Editing a minibinder against azurin

The target is azurin from Achromobacter denitrificans: AQCEATIESNDAMQYNLKEMVVDKSCKQFTVHLKHVGKMAKVAMGHNWVLTKEADKQGVATDGMNAGLAQDYVKAGDTRVIAHTKVIGGGESDSVTFDVSKLTPGEAYAYFCSFPGHWAMMKGTLKLSN

The starting binder is: DEYDREMERLYRLIARIVRKSERAKRDLRRILREMKREIAEYAREGELTPRELRRLRRRYRMLARVLRRQ

Predicted structure:
Amino acid sequence: AQCEATIESNDAMQYNLKEMVVDKSCKQFTVHLKHVGKMAKVAMGHNWVLTKEADKQGVATDGMNAGLAQDYVKAGDTRVIAHTKVIGGGESDSVTFDVSKLTPGEAYAYFCSFPGHWAMMKGTLKLSN
Amino acid sequence: DEYDREMERLYRLIARIVRKSERAKRDLRRILREMKREIAEYAREGELTPRELRRLRRRYRMLARVLRRQ
């Protein structure tokens, strides 16, 4: 089974994927985020943040207040299942999480928590059938 | 449409955040300053298409409106 995925982000505030599927046979899943643009992290930084769909706005809001030094994710935010660092153009970052943190039937979302990005830069994540 | 409604909701949310948080406001100002600099650099170098530059400038203007309402 494939227990990793690559997702790209760019200078147009876009991910290249709208949906990610985690094979339920995986014990861990790894996401590789690439920033294929050129803009600096401070201006057009991107991360990949995984939460329950219901928690997305609260996490993103608290992340904006946390600032870039905390990768726009509030330290110790238990609603966050996994997140990458904020990266700039030409950079990459990866995160691995235990699939046991996902509940079958629960709706999950991934998004970029950089200020102003999460309405455009978002998608769904689910366990396979 | 649904996309336009989402963007309007996001920018109203950001406006509320920066009204209540001086750190978030300073951070957004920094983001906008750096975006402006990077967009100008791209325009001089000719590395982005006219369409890509228009899109970046539009994003800049949308975020900048958040600060003008403060």

Every structure and outcome described here comes from a prediction, and none was measured.

The first candidate carries R51L, in the binder's third helix. Its predicted affinity is slightly improved over the start. Neither the charged arginine nor the nonpolar leucine touches the target steadily, so the contacts do not explain the gain. This becomes the working design.

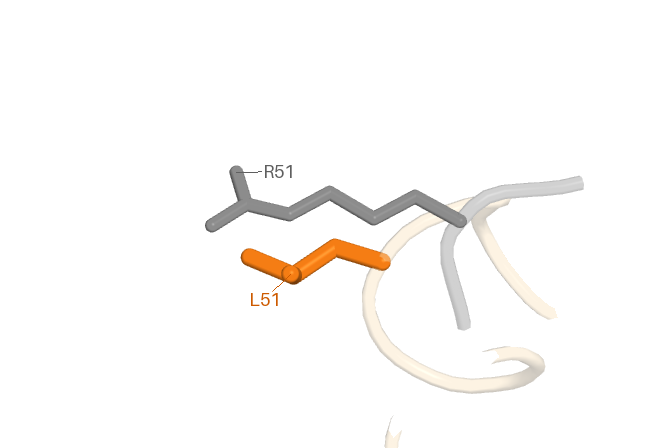
R51L, with the old side chain gray and the new one orange; target residues, blue in close-ups, are too distant to appear. In every panel, a dashed line is a polar contact in that particular model; the text follows the consensus of the predictions, so the two can differ.

R59L, also in the third helix, leaves the binder's predicted hold about as it was. Leucine keeps arginine's contact with target M13 and adds target G116, suggesting that packing here needs no positive charge. The edit is not kept.

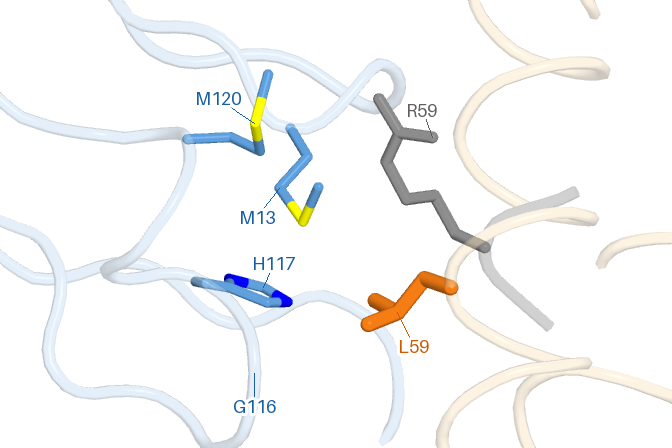
R59L beside target M13, G116, H117 and M120.

Scoring I17S in the first helix with A24M and M35V in the second suggests far poorer predicted binding. Serine largely gives up isoleucine's packing against target T61 and M64, methionine extends from target M64 to N65, and valine still meets target A43. Lost nonpolar packing or added bulk could be responsible, but the edits cannot be separated. The working design stands.

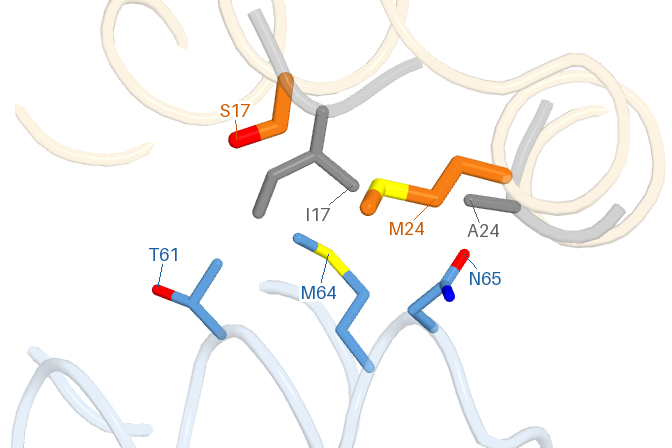
A24M and I17S near target T61, M64 and N65.

Next come Y3F, L10N and I17V, all in the first helix. Predicted affinity is slightly improved over the working design. F3 still lies against target M120, and V17 against target T61 and M64. Where L10 packed against target G116, W118 and A119, N10 keeps A119 and hydrogen-bonds to W118. No single edit can claim the gain, and all three are carried forward.

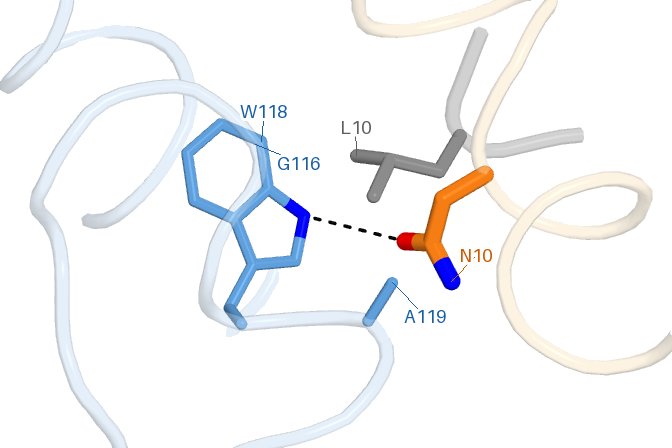
L10N with target G116, W118 and A119.

E6N, in the first helix, leaves the modelled hold far looser. Glutamate rested against target M120 and formed a salt bridge with target K122. The shorter, neutral asparagine instead hydrogen-bonds to the backbone of target A12, and the binder sits differently. Glutamate's reach or charge may help set the pose, and E6 stays.

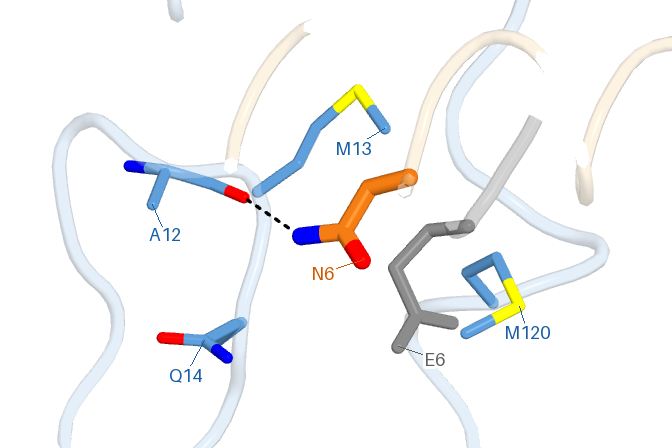
E6N near target A12, M13, Q14 and M120, with the old binder laid onto the new pose.

Scoring the first-helix edits E2Y, F3W and I14L predicts poorer binding. Position 2 has no stable contact before or after. Tryptophan loses phenylalanine's contact with target M120, so a larger ring need not pack more. L14 keeps target M64 but trades W118 for G116. Either loss might matter, and the set is dropped.

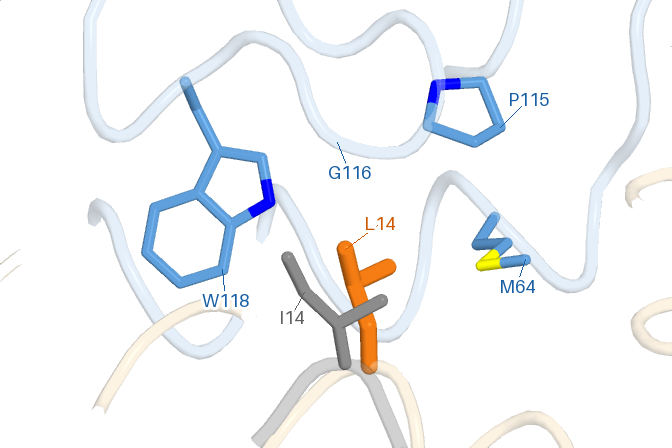
I14L among target M64, P115, G116 and W118.

With I31W, in the second helix, predicted affinity is greatly diminished. Tryptophan keeps isoleucine's contacts with target F114 and P115, adds target A43 and H117, and hydrogen-bonds to the A43 backbone. However, binder N10 and I14 both lose target W118. The big ring may gain its contacts by disturbing the neighbouring helix's fit, and I31 is retained.

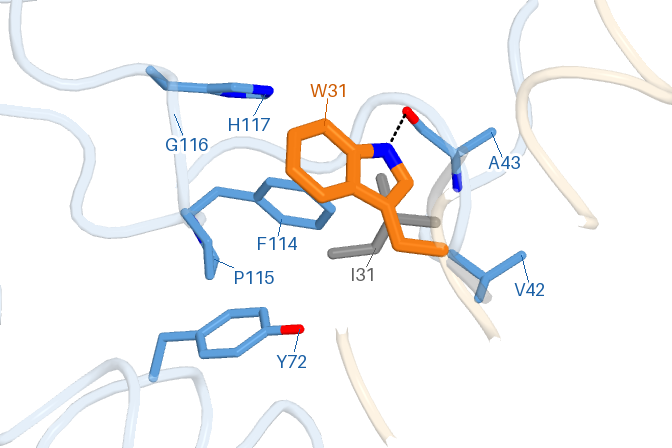
I31W with nearby target residues, including A43, F114, P115 and H117.

A24Y, early in the second helix, leaves the predicted hold far looser. Alanine only grazed target M64, and with tyrosine the binder cannot be placed reliably, so there are no new contacts to interpret. The position plausibly has little spare room, which would also fit the candidate containing A24M. Alanine stays.

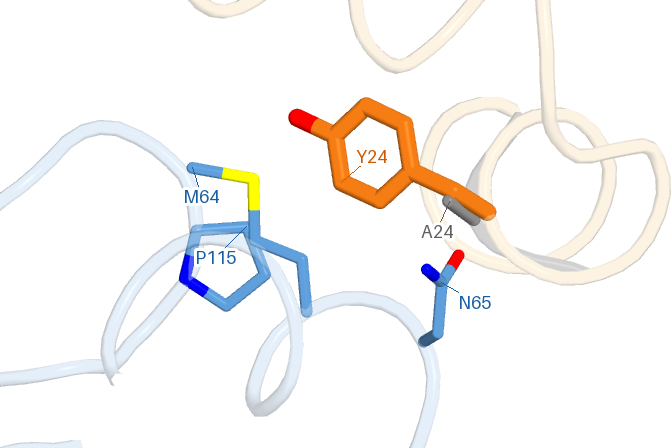
A24Y near target M64, N65 and P115.

Scoring I14L in the first helix with I31R and E34Y in the second points to poorer predicted binding. L14 again loses target W118. R31 keeps target F114 and hydrogen-bonds to the P115 backbone, but brings a charge to a nonpolar patch, which may be costly. Y34 keeps target V42 and exchanges A43 for A40. The cause is not isolated, and none is kept.

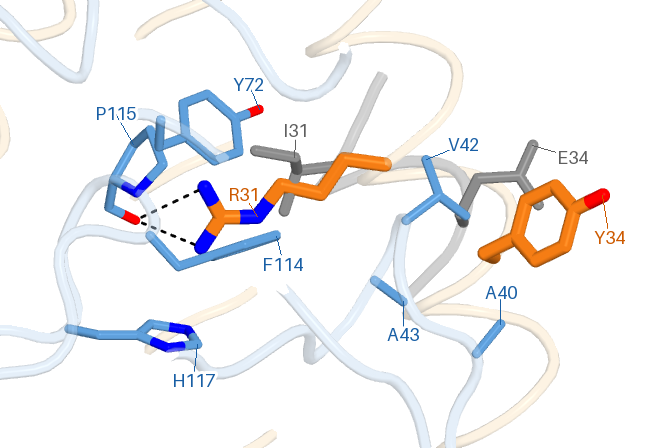
I31R and E34Y with target residues including A40, V42, A43, F114 and P115.

The next candidate combines M7Y, M35W and R55L, one in each helix. Computed affinity is diminished versus the working design. Positions 7 and 55 only brush the target before and after. W35 leaves target A43 for M13, M39 and M44, while binder N10 loses target W118 and A119. Extra bulk may be shifting the fit, and the candidate is set aside.

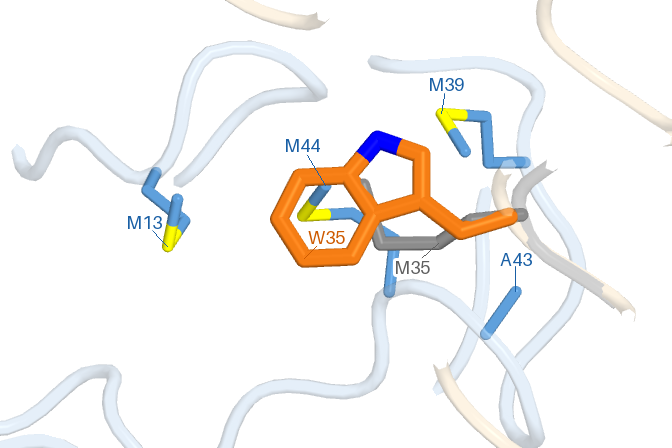
M35W among target M13, M39, A43 and M44.

S21N, in the loop between the first two helices, leaves the expected hold far looser. Both serine and asparagine hydrogen-bond to target N65, and although binder L13 loses target Q57, the contacts hardly explain so large a drop. The turn may need the smaller serine, which is retained.

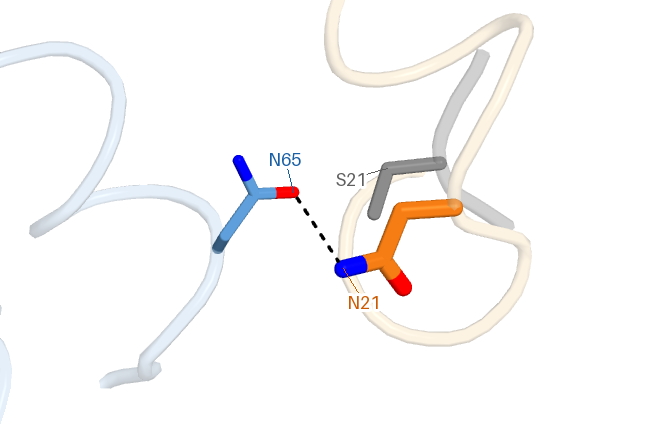
S21N beside target N65.

Scoring I14V in the first helix, L48F in the second loop and R59L in the third helix predicts better binding. Valine, branched near the backbone like isoleucine, preserves contact with target M64 and W118. F48 reaches target M39, where leucine had no steady partner. L59 stays against target M13 but gives up a hydrogen bond to the A12 backbone. R59L alone was neutral earlier, hinting that the other edits or the combination matter. All three enter the working design.

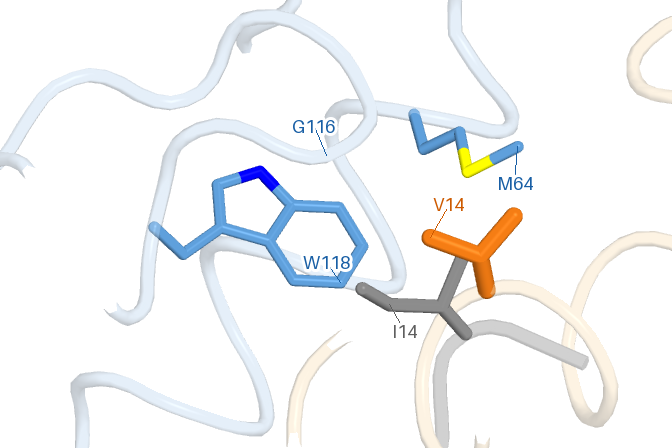
I14V with target M64, G116 and W118.

With R23L in the second helix, E47Q in the following loop and L59I in the third helix, predicted affinity is roughly retained. Position 23 loses only glancing contacts with target N65 and A66, and I59 still meets target M13. Q47 lies against target K38 without glutamate's salt bridge, so that charge pair may be dispensable. The working design is unchanged.

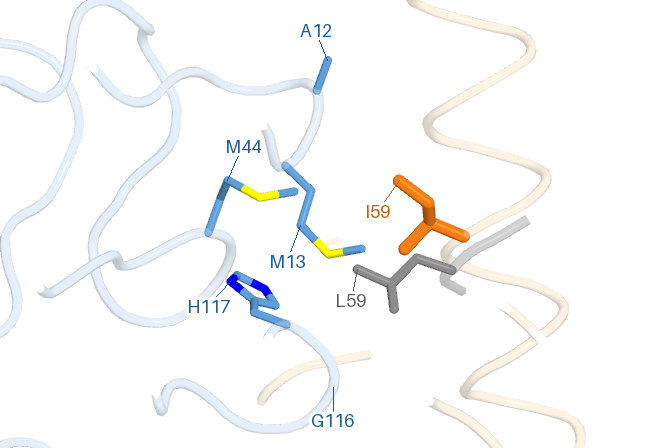
L59I near target A12, M13, M44, G116 and H117.

L13E, in the first helix, leaves the computed hold about as it was. Glutamate packs against target Q57 and W118 as leucine did and adds a hydrogen bond to W118. That bond may merely repay the cost of taking water away from a charged group. The edit is not adopted.

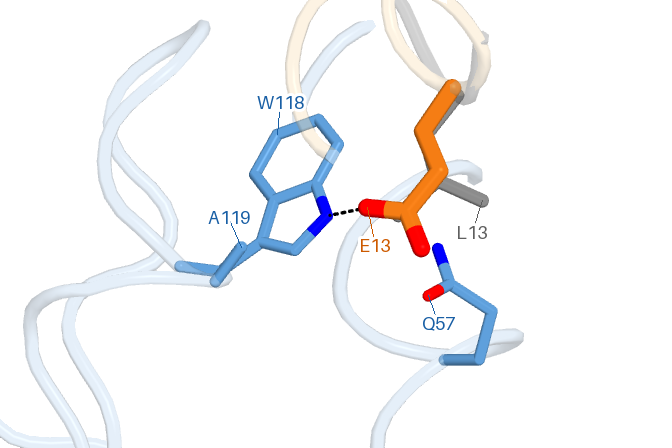
L13E beside target Q57, W118 and A119.

Scoring N10L and V17A in the first helix with F48L in the second loop suggests better predicted binding. The restored L10 replaces hydrogen bonds to the backbone of target G116 and A119 with nonpolar packing across G116, W118 and A119. A17 keeps target T61, loses M64, and hydrogen-bonds through its own backbone to target N65, perhaps because a small side chain permits a closer approach. L48 gives up target M39. The gain belongs to the set, which is carried forward.

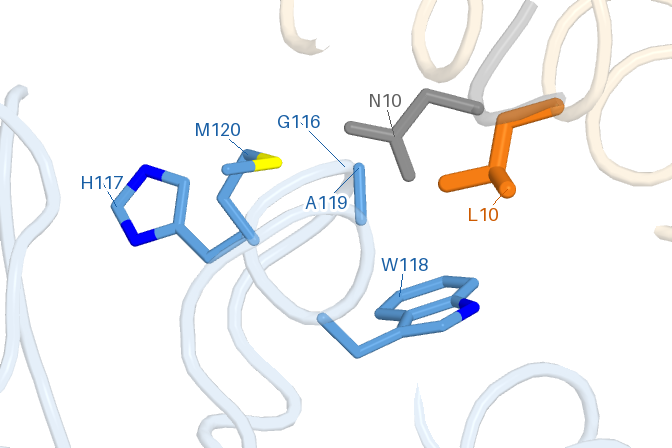
N10L against target G116, H117, W118, A119 and M120.

With V14M and A17Y in the first helix and I31M in the second, predicted affinity is greatly diminished. The old residues met target M64 and W118, T61 and N65, and F114 and P115, respectively. The new complex has no trustworthy arrangement, so crowding by longer side chains is only a possible explanation. The edits are discarded.

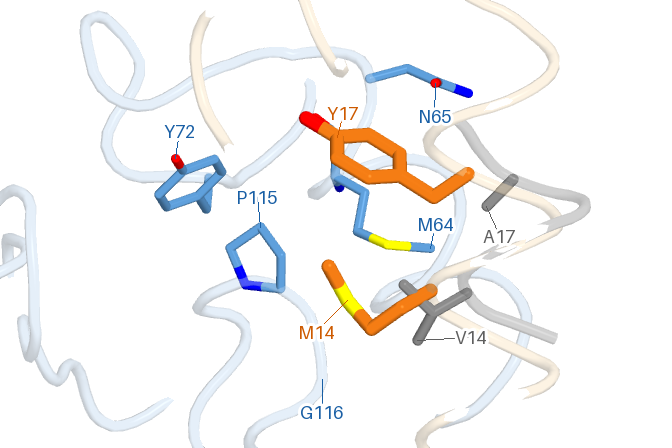
A17Y and V14M near target M64, N65, Y72, P115 and G116, with the old binder laid onto the new pose.

The best design overall is: DEFDREMERLYRLVARAVRKSERAKRDLRRILREMKREIAEYAREGELTPLELRRLRRLYRMLARVLRRQ

It differs from the start by Y3F, I14V, I17A, R51L and R59L. It is predicted to bind far better, and its interface is modelled with confidence.

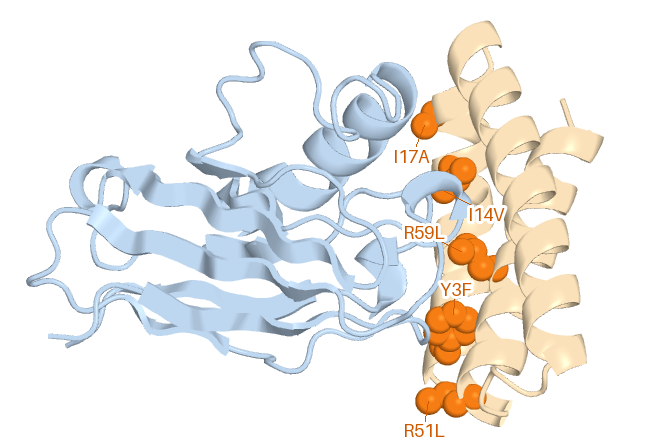
The final complex, with the target pale blue, the binder pale orange and side chains that differ from the start as orange spheres.

The predictions favor a binder that covers azurin's nonpolar surface with mostly modest nonpolar side chains. Binder F3 meets target M13 and M120, L10 spans target G116, W118 and A119, and V14 joins target M64 and W118. Binder I31 covers target F114 and P115, M35 meets target A43, and L59 meets target M13. Alanine or valine suits binder position 17, beside target T61. Most of these preferences come from grouped edits and are tentative individually.

Around that core, the predictions favor keeping binder E6 near target M120, the small hydrogen-bonding S21 beside target N65, and a small residue at binder position 24. Binder D27, E38 and Y42 also contact the target but were never varied, while positions 13, 47 and 59 appear more tolerant. What to avoid is a large aromatic ring at binder position 24 or 31, asparagine at 6 or 21 and, less certainly, leucine at 14. Added contacts and hydrogen bonds do not by themselves improve predicted binding, so judge each edit by what happens across the whole interface.